Substitutions in an antibody Fv against the UPF0102 protein DRI71_00315

The most distinctive residue of this site is the methionine at the very start of the target chain, the tip of a loop that meets both chains of the antibody. The target is the UPF0102 protein DRI71_00315 from Bacteroidota, and the binder is an Fv. Every structure and every effect on binding described here is a computational prediction, not a measurement.

Target sequence: MINRKRIGDRGEDNAVNFLLANGYEVLQRNFRFGRGEVDIIAQKSEILVFIEVKTRKNTNYGYPETFLSEPQQERIHLAAEEYVIQNKWQGNIRFDIISILWDADTSNFEHFEDAF

Starting design: VH: EVQLQESGPSLVKPSQTLSLTCSVTGDSVRVGLWSWIRKFPGNKLEYMGYIDDLGDTFYHPSLKSRISITRDTSKNQYYLQLNSVTTEDTATYYCASLQYGVWGAGTTVTVSS VL: DIVLTQSPATLSVTPGDSVSLSCRASQSVGVDLHWYQQKSHESPRLLIKYIQSRHSGIPSRFSGSGSGTDFTLSINSVETEDFGMYFCQQTSDELLTFGGGTKLEIK

Backbone model:
């Protein structure tokens, strides 16, 4: 879908490449409905996955839920609900976080399946 | 399934306003991005713009002074208005939902005296 | 504007041949590169999204590859229904642009 934020250089591109390399079909980016928003919608096998990408500048650790505030989780769930309805999805769904650590060499990824 | 169908005049005179309607079935125009795209003679495709779920629009910079995209959610339709047309606006016009990868059948508009 | 340049302009092949169609972007489009097919008197049909993800119902003989500025659509063992126009499209920017197209025709 249209990248409404700007041309080019977004950390989310690395997350999409990671997903593609790991056998996901990427269905849509930057899906919005009202105040709901989700960064990436993908599918692997029979699971529809809603993915939020978080870029970090340091090596902070924590449980996946600490990457997203409750309002952010609500926004993702709103968008997911609408996407499921629009597409008449009947299968399983999952909510993931991809955390990208920004450092001098390359980005490092952590993929937290079923994170929230 | 989502379906889109364009309607409007096939012939418009220079300097007039081109007005097209896209009728949508299978989903609501309140959700997602709804686009207008045109194909010129010679197969060049041009993205004209969209209207989004908040009613906000984006327009191609070269068209910005004369294009308007609007919607009527009660009729489940969205519209293209292109003012002050010239023969260079002769094209096949498509409405499209890029989210679903679905395009209307297209309507050919000739701008001619 | 992000310019997409497709080559070749025309590709003449025999059914059963395998082919590759090129799309080059004037600047990086990241992963936001998609492929469409358009047959005569039909609307465009989405084939591939996000470089390599096949759209629902698209046969596996269609595949996509590439990165950044250089992208390829591959058709393994062309079938008679595959002849027509192929366009790449980028959605990296709000001003979406299309390539000039490659015509795939029977030799």
């Amino acid at each position: 879908m249209i990248n409404r934020k700007r041309i080019g250089d977004r950390g989310e591109d690395n997350a999409v490449n990671f997903l593609l390399a790991n056998g996901y079909e990427v269905l849509q980016r930057n899906f919005r409905f009202g105040r709901g928003e989700v960064d990436i919608i993908a599918q692997k096998s029979e699971i529809l996955v809603f993915i939020e990408v978080k870029t970090r500048k340091n090596t902070n650790y924590g449980y996946p839920e600490t990457f997203l505030s409750e309002p952010q989780q609500e926004r993702i769930h709103l968008a997911a609900e609408e996407y499921v309805i629009q597409n008449k999805w009947q299968g399983n769904i999952r909510f993931d976080i991809i955390s990208i650590l920004w450092d001098a060499d390359t980005s490092n990824f952590e993929h937290f399946e079923d994170a929230f | 399934e989502v379906q889109l169908q364009e309607s409007g005049p096939s012939l418009v005179k220079p300097s007039q306003t081109l007005s097209l309607t896209c009728s949508v079935t299978g989903d609501s125009v309140r959700v997602g991005l709804w686009s207008w795209i045109r194909k010129f003679p010679g197969n060049k495709l041009e993205y004209m713009g969209y209207i989004d779920d908040l009613g906000d629009t984006f327009y191609h910079p070269s068209l910005k002074s004369r294009i308007s995209i609007t919607r009527d959610t009660s009729k489940n339709q969205y519209y293209l208005q292109l003012n002050s047309v010239t023969t260079e606006d002769t094209a096949t016009y498509y409405c499209a939902s890029l989210q679903y990868g679905v395009w209307g059948a297209g309507t050919t508009v000739t701008v001619s005296s | 504007d992000i310019v997409l340049t497709q080559s070749p302009a025309t590709l003449s092949v025999t059914p059963g041949d395998s082919v590759s169609l090129s799309c080059r972007a004037s600047q990086s489009v990241g992963v936001d590169l998609h492929w469409y097919q358009q047959k005569s008197h039909e609307s465009p049909r989405l084939l591939i999204k996000y470089i390599q993800s096949r759209h629902s119902g698209i046969p596996s003989r269609f595949s996509g590859s590439g990165s950044g500025t250089d992208f390829t659509l591959s058709i393994n063992s062309v079938e008679t229904e595959d002849f027509g126009m192929y366009f790449c499209q980028q959605t990296s920017d709000e001003l979406l642009t299309f390539g000039g197209g490659t015509k795939l025709e029977i030799k």

Numbering runs sequentially along each chain, without an antibody numbering scheme. At the outset, light-chain Thr91 holds target Met1, while heavy-chain Leu33, heavy-chain Tyr50 and light-chain Leu96 gather around target Ile2. The light-chain CDR2 lies along the target strand from Glu25 to Arg29, and binder aspartates pair with target Arg4, Arg29 and Arg32. Each variant is made from the best design so far, called the baseline, and compared with it.

Variant 1. Tryptophan in place of light-chain Tyr50, serine in place of light-chain Thr91 and tryptophan in place of light-chain Asp93: a far worse binder, by prediction. In the baseline, the tyrosine lies against target Val26, Gln28 and Arg29 and hydrogen-bonds to the Arg29 backbone. The threonine holds target Met1 and Asn3, and the aspartate has no lasting contact. The variant cannot be placed reliably on the target, so its contacts are unknown. An indole may fit poorly along the strand, but no substitution is isolated.

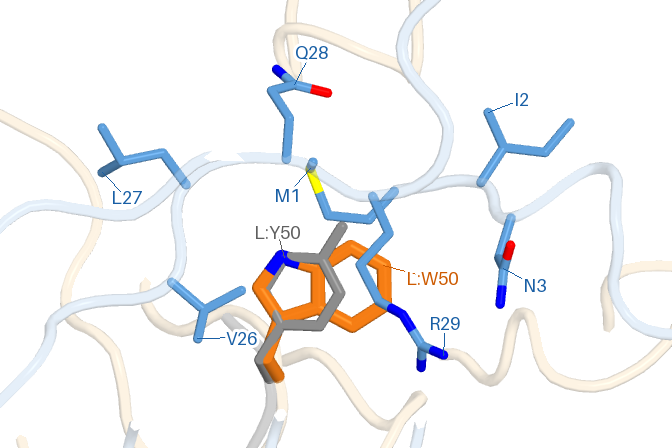
Tryptophan in place of light-chain Tyr50, with the old side chain gray, the new one orange, and target Met1 to Asn3 and Val26 to Arg29 blue. These views use one predicted model apiece and draw its polar contacts as dashes; a bond that most other predictions lack is treated as absent in the text.

Variant 2. Putting histidine in place of heavy-chain Tyr100, proline in place of light-chain Asp32 and glycine in place of light-chain Tyr50 seems to diminish predicted affinity greatly. These changes remove the side chains that hydrogen-bond to target Gln86, form a salt bridge with target Arg29 and cover the neighboring strand. No trustworthy complex emerges. Stripping Arg29 of both a charge partner and an aromatic neighbor is a plausible cause.

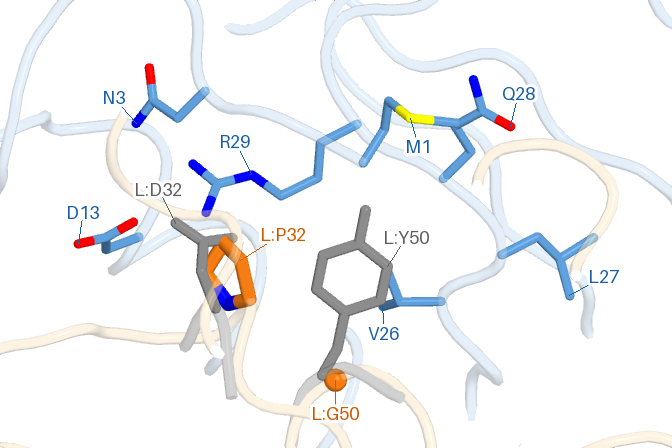
Glycine in place of light-chain Tyr50 and proline in place of light-chain Asp32, overlaid on the earlier pose beside target Asp13 and Val26 to Arg29.

Variant 3. With glutamate in place of heavy-chain Leu33, lysine in place of light-chain Gln52 and aspartate in place of light-chain Glu94, the modelled complex seems far more loosely bound. The leucine normally rests on target Ile2 and Arg4, which the original light-chain glutamate only grazes, and the glutamine rests on target Leu20. The new arrangement is too uncertain to read, though charges beside the hydrophobic Ile2 and Leu20 could be costly to desolvate.

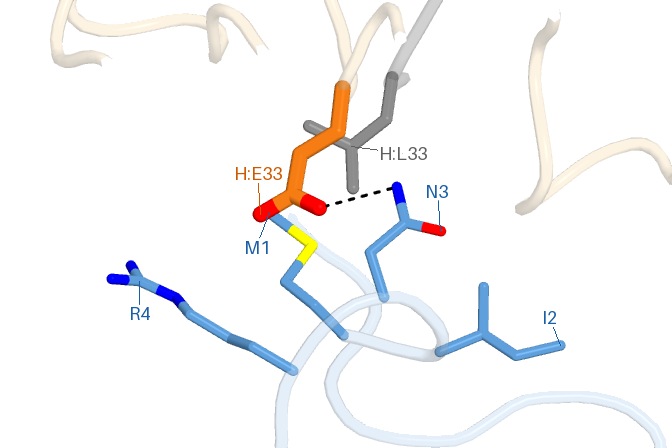
Glutamate in place of heavy-chain Leu33, with target Met1, Ile2, Asn3 and Arg4.

Variant 4. If you put leucine in place of heavy-chain Asp53 and tyrosine in place of light-chain Ser53, predicted binding goes down sharply. Leucine cannot keep the aspartate's salt bridge to target Arg32. The serine sits against target Glu25 and hydrogen-bonds to the backbone of target Val26, a close approach that a tyrosine probably cannot reproduce. Either loss could matter, and there is no dependable model to separate them.

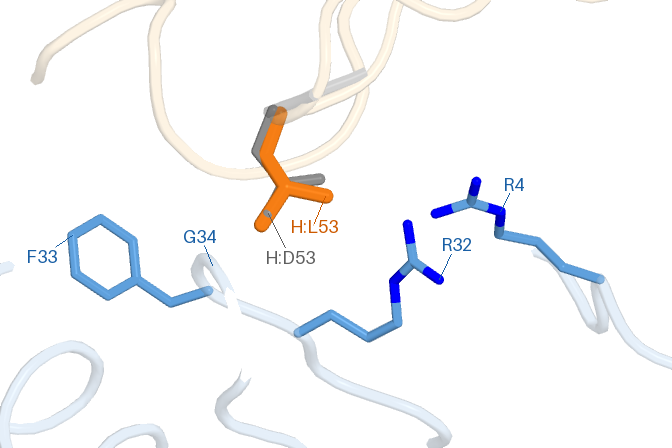
Leucine in place of heavy-chain Asp53, overlaid on the earlier pose beside target Arg4, Arg32, Phe33 and Gly34.

Variant 5. Our calculations indicate that asparagine in place of heavy-chain Asp27 is about neutral toward complex formation. Either side chain merely brushes target Gln86, so the charge at this CDR1 position appears to matter little in this design. Heavy-chain Tyr50 picks up contact with target Arg4 without evident benefit, and the substitution is not kept.

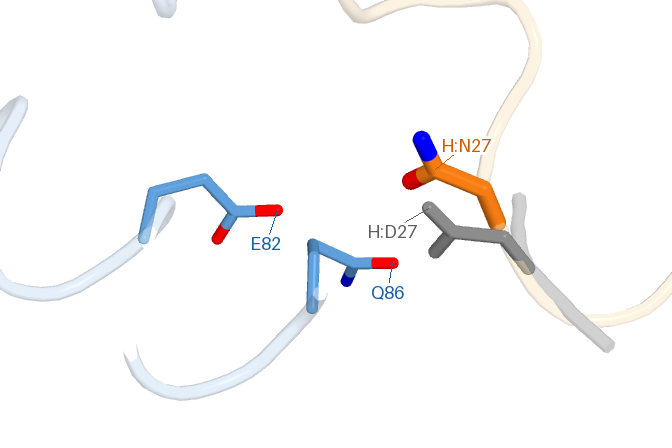
Asparagine in place of heavy-chain Asp27, with target Glu82 and Gln86.

Variant 6. For binding to the target, tyrosine in place of light-chain Val31 is predicted to be very harmful. The valine, in CDR1, makes a compact hydrophobic contact with Val16 on a target helix. The variant finds no convincing position on the target. Here the damage belongs to a single substitution, and the likely explanation is that the ring is too large for the space against the helix.

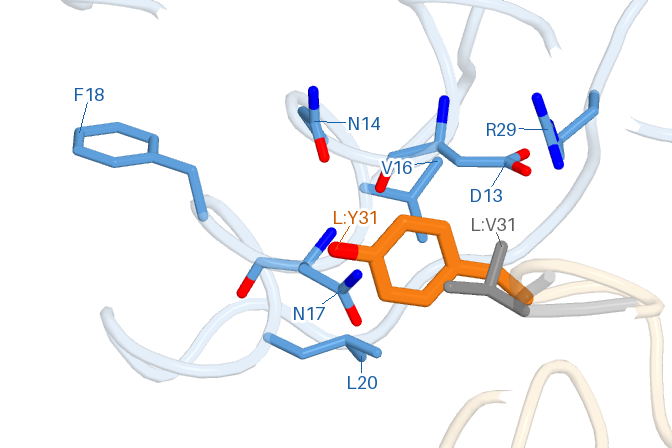
Tyrosine in place of light-chain Val31, overlaid on the earlier pose beside target Asp13, Val16, Asn17, Leu20 and Arg29.

Variant 7. Glycine in place of light-chain Ser92 and aspartate in place of light-chain Glu94: essentially no change in predicted binding. The serine skims target Asn3 and Arg6, the glutamate skims target Ile2 and Arg4, and both replacements only just reach target Lys5. Light-chain Thr91 adds packing against target Ile2. Trading marginal CDR3 contacts apparently achieves little, and the baseline stands.

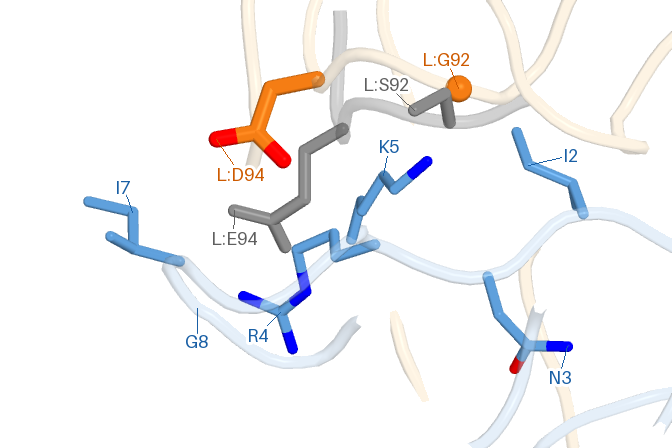
Aspartate in place of light-chain Glu94 and glycine in place of light-chain Ser92, with target Ile2 to Lys5.

Variant 8. Putting serine in place of heavy-chain Asp52, glutamate in place of heavy-chain Tyr100 and arginine in place of light-chain Leu96 seems to diminish computed affinity severely. The original residues supply, respectively, a salt bridge to target Arg4, packing and a hydrogen bond to target Gln86, and a nonpolar surface for target Ile2. The complex becomes too doubtful to interpret. Losing an ion pair while bringing a positive charge into this already basic region may be responsible.

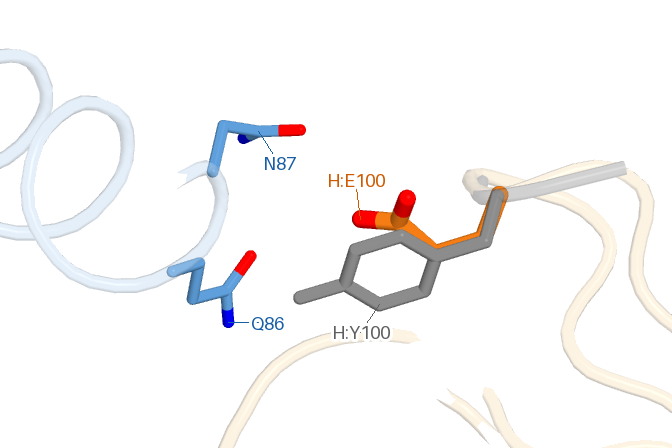
Glutamate in place of heavy-chain Tyr100, with target Gln86 and Asn87.

Variant 9. With glycine in place of heavy-chain Leu33, leucine in place of light-chain Gln27 and asparagine in place of light-chain Asp32, the modelled complex seems about as tightly bound. The glycine gives up packing on target Ile2 and Arg4, light-chain position 27 stays out of steady contact, and light-chain Tyr50 loses target Gln28. The asparagine hydrogen-bonds to target Asp13 and Arg29, replacing both a salt bridge to the arginine and a like-charge approach to the aspartate. Gains and losses may cancel, or each may be small. Nothing is carried forward.

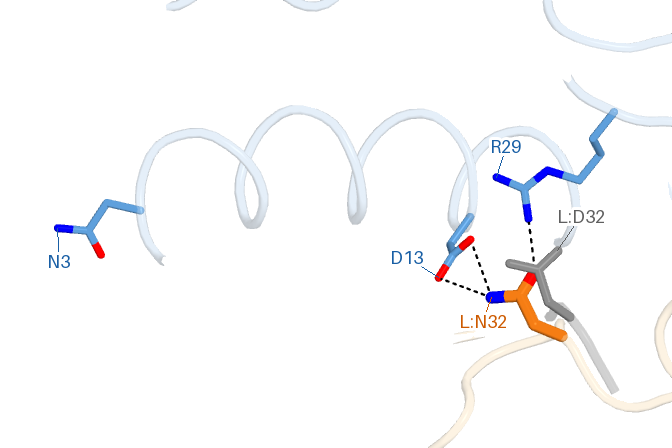
Asparagine in place of light-chain Asp32, with target Asn3, Asp13 and Arg29.

Variant 10. If you put serine in place of heavy-chain Val31 and serine in place of light-chain Thr91, predicted binding goes up. The heavy-chain serine keeps the contact with target Phe33. The light-chain serine releases target Met1 but still hydrogen-bonds to target Asn3. Met1 finds new partners: light-chain Tyr36 and Gln89 bond to its backbone, and light-chain Lys49 lies against it. Removing the threonine methyl may let the terminus settle better, although the substitutions are not separated here. Both enter the new baseline.

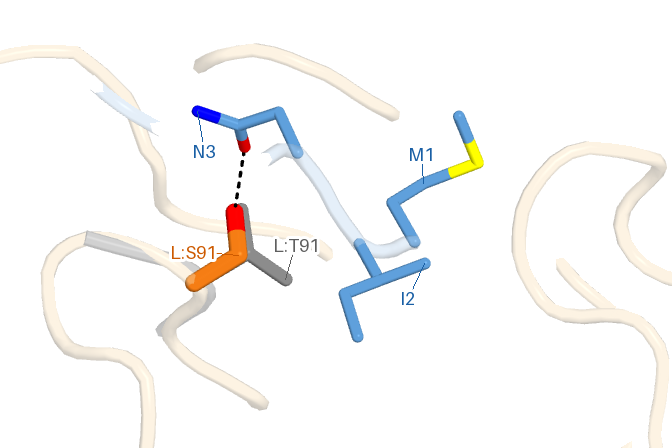
Serine in place of light-chain Thr91, with target Met1, Ile2 and Asn3.

Variant 11. Our calculations indicate that phenylalanine in place of heavy-chain Leu33, asparagine in place of heavy-chain Asp52 and isoleucine in place of light-chain Asp32 together strongly disfavor complex formation. In this baseline the heavy-chain aspartate pairs with target Arg4 and Arg32, and the light-chain aspartate with target Arg29. Both charges disappear, while the leucine against target Ile2 and Arg4 gives way to a bulkier ring. With no reliable structure, lost ion pairs and crowding remain conjectures.

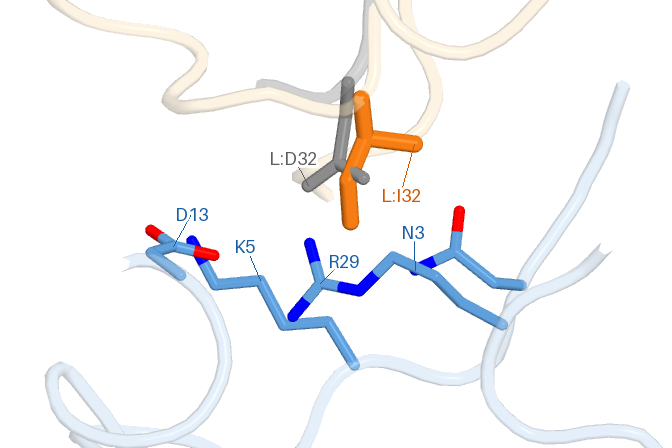
Isoleucine in place of light-chain Asp32, overlaid on the earlier pose beside target Asn3, Lys5, Asp13 and Arg29.

Variant 12. For predicted binding, phenylalanine in place of light-chain Tyr50 together with leucine in place of light-chain Ser91 is harmful. The phenylalanine still covers target Val26 to Arg29, but loses target Met1 and the hydrogen bond to the Arg29 backbone. The leucine gives up the bond to target Asn3 and only grazes target Ile2 and Ile7. The binder shifts: heavy-chain Gln99 gains contacts with target Gln28 and Phe31, but heavy-chain Asp52 loses its salt bridge to target Arg4, and heavy-chain Leu98 and light-chain His34 leave Met1. One or both hydroxyls probably help position the target.

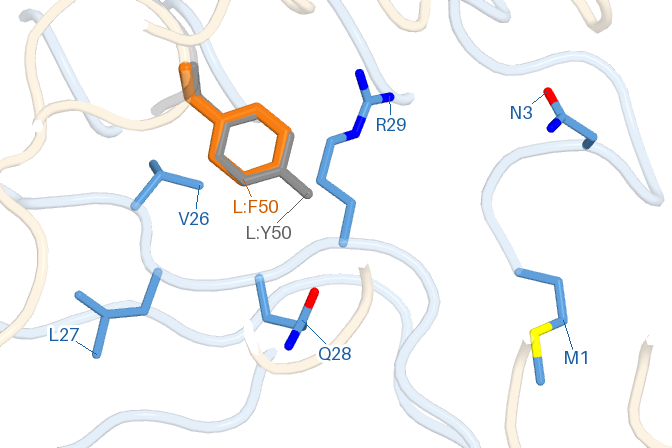
Phenylalanine in place of light-chain Tyr50, with target Met1, Asn3 and Val26 to Arg29.

Variant 13. Glycine in place of heavy-chain Asp27, tryptophan in place of light-chain Tyr50 and glycine in place of light-chain Ser91: a much worse binder in the calculations. In the baseline the aspartate hydrogen-bonds to target Gln86, though close to the like charge of target Glu82. The tyrosine spans target Met1 and the strand, and the serine bonds to target Asn3. No credible binding mode remains. The tryptophan is shared with variant 1, which makes it a suspect without proving the case.

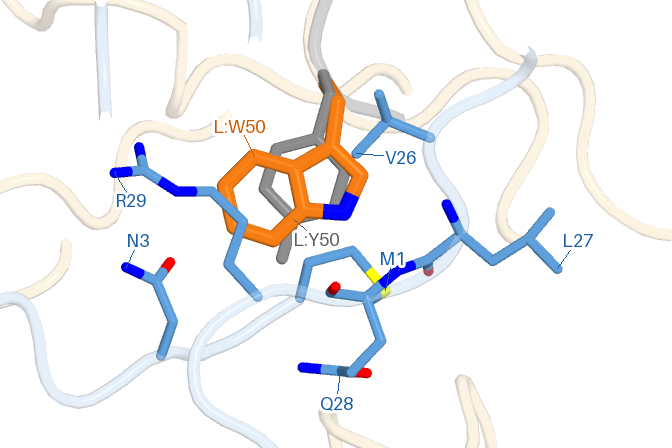
Tryptophan in place of light-chain Tyr50, overlaid on the earlier pose beside target Met1, Asn3 and Val26 to Arg29.

Variant 14. Putting tyrosine in place of heavy-chain Leu98 and isoleucine in place of light-chain Leu96 seems to diminish predicted affinity. Both CDR3 leucines touch target Ile2, and the heavy-chain one also touches target Met1. The tyrosine lies against Ile2 and target Asn3 instead, while the isoleucine scarcely reaches Asn3. Heavy-chain Leu33 and Tyr50 lose Ile2 as well, suggesting that this hydrophobic pocket is sensitive to side-chain shape.

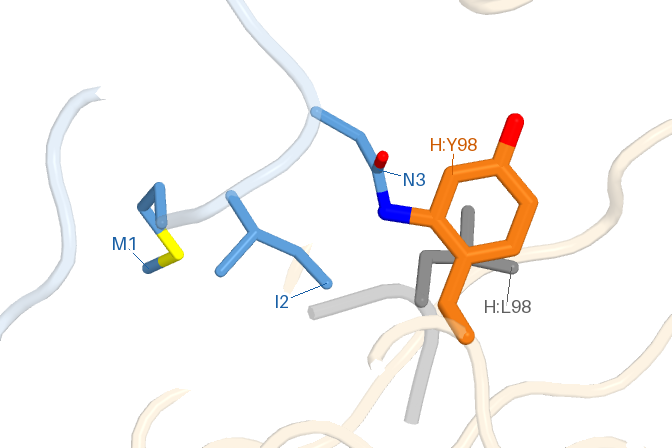
Tyrosine in place of heavy-chain Leu98, with target Met1, Ile2 and Asn3.

Variant 15. With serine in place of light-chain Tyr50, the modelled complex seems far more loosely bound. This isolates the residue that lies across target Met1 and Val26 to Arg29 and bonds to the Arg29 backbone. Without it the binder has no well-defined placement. Serine retains a hydroxyl, but is presumably too short to deliver it to the same spot and offers little packing surface.

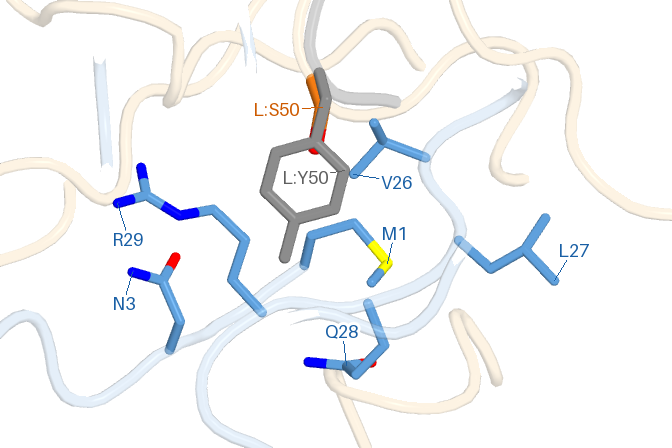
Serine in place of light-chain Tyr50, overlaid on the earlier pose beside target Met1, Asn3 and Val26 to Arg29.

Variant 16. If you put proline in place of heavy-chain Gly32, computed binding goes up. The glycine has no persistent contact, whereas the proline ring rests on target Phe33. Nearby, heavy-chain Arg30 takes over from heavy-chain Ser31 against Phe33 and forms a salt bridge with target Glu82, while heavy-chain Asp27 pairs with target Lys88. Proline adds nonpolar surface and restricts the backbone, so it may hold CDR1 in a shape that suits this patch. This variant becomes the baseline.

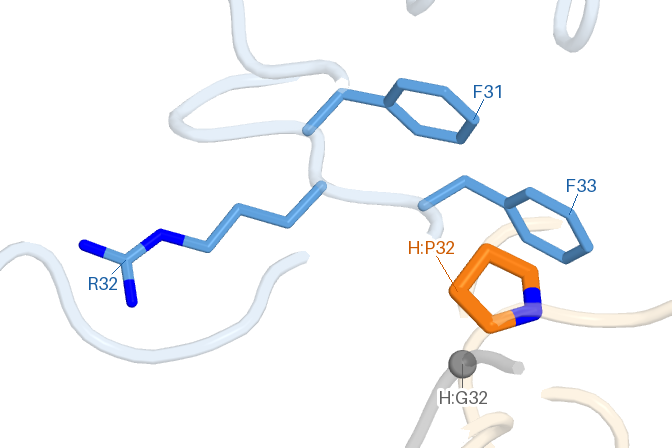
Proline in place of heavy-chain Gly32, with target Phe31, Arg32 and Phe33.

Variant 17. Our calculations indicate that phenylalanine in place of heavy-chain Leu98, arginine in place of light-chain Lys49 and threonine in place of light-chain Ser53 together disfavor complex formation. The phenylalanine keeps target Met1 and adds Ile2. The arginine keeps target Leu27, bonds to its backbone and adds Met1. The threonine preserves most of the serine's contacts but loses its hydrogen bond to target Glu25, and the backbone hydrogen bond linking light-chain Arg54 to Glu25 also goes. Those losses may outweigh the gains, but the contacts do not clearly explain the result.

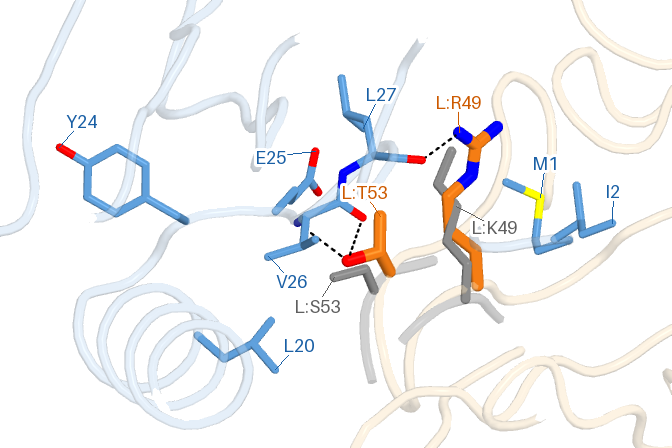
Threonine in place of light-chain Ser53 and arginine in place of light-chain Lys49, with target Met1, Glu25, Val26 and Leu27.

Variant 18. For predicted binding, the combination of valine in place of heavy-chain Ser31, leucine in place of heavy-chain Tyr100 and tyrosine in place of light-chain Glu94 is beneficial. The valine, like the serine, only brushes target Phe33, and it also skims target Gln86. The leucine trades packing on Gln86 for glancing contact with it and target Asn87. The new tyrosine lies against target Lys5 and Arg6, where the glutamate has no stable partner, and light-chain Ser91 gains a backbone hydrogen bond with target Asn3. An aromatic ring suits long basic side chains and could explain the gain, though it is not tested alone. All three substitutions are kept.

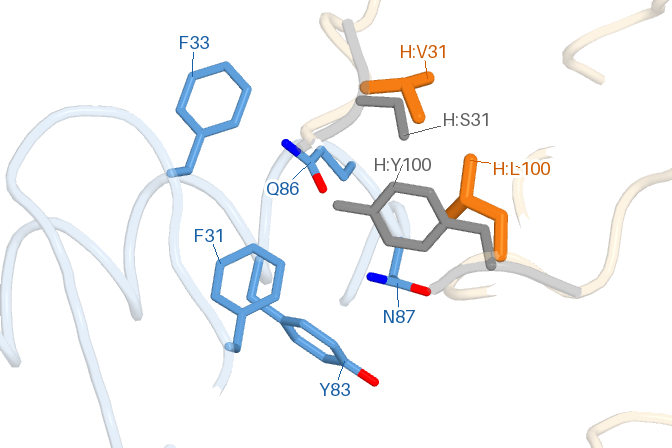
Leucine in place of heavy-chain Tyr100 and valine in place of heavy-chain Ser31, with target Phe31, Phe33, Gln86 and Asn87.

Variant 18 is the best design overall, predicted to bind far better than the start and with a confidently modelled interface. Heavy-chain Val31 has returned, so the net substitutions are proline in place of heavy-chain Gly32, leucine in place of heavy-chain Tyr100, serine in place of light-chain Thr91 and tyrosine in place of light-chain Glu94.

Final design: VH: EVQLQESGPSLVKPSQTLSLTCSVTGDSVRVPLWSWIRKFPGNKLEYMGYIDDLGDTFYHPSLKSRISITRDTSKNQYYLQLNSVTTEDTATYYCASLQLGVWGAGTTVTVSS VL: DIVLTQSPATLSVTPGDSVSLSCRASQSVGVDLHWYQQKSHESPRLLIKYIQSRHSGIPSRFSGSGSGTDFTLSINSVETEDFGMYFCQQSSDYLLTFGGGTKLEIK

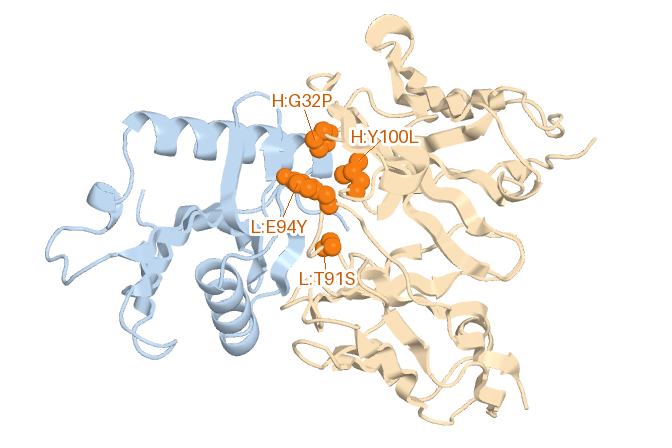
The whole final complex, with the target pale blue, the binder pale orange and the side chains that differ from the start as orange spheres.

The predictions favor a binder that encloses the target's N-terminus while covering the strand beside it. Light-chain Tyr36 and Gln89 bond to the backbone of target Met1, a small polar serine at light-chain position 91 meets target Asn3, and leucines at heavy-chain position 98 and light-chain position 96 fit against target Ile2. Along the strand they favor light-chain Tyr50, apparently for both ring and hydroxyl, with a serine at light-chain position 53 and a compact valine at light-chain position 31 against the adjacent helix.

Around that core, the favored designs have proline at heavy-chain position 32 against target Phe31 and Phe33, and tyrosine at light-chain position 94 against target Lys5 and Arg6. Heavy-chain Asp52 and light-chain Asp32 answer target Arg4 and Arg29, although asparagine is tolerated at the light-chain position in one combination. The predictions argue most directly against shrinking light-chain Tyr50 or putting a large ring at light-chain position 31. With less certainty, since the substitutions come in groups, they also argue against charges or larger rings around target Ile2 and against removing the acids that face target Arg4 and Arg32.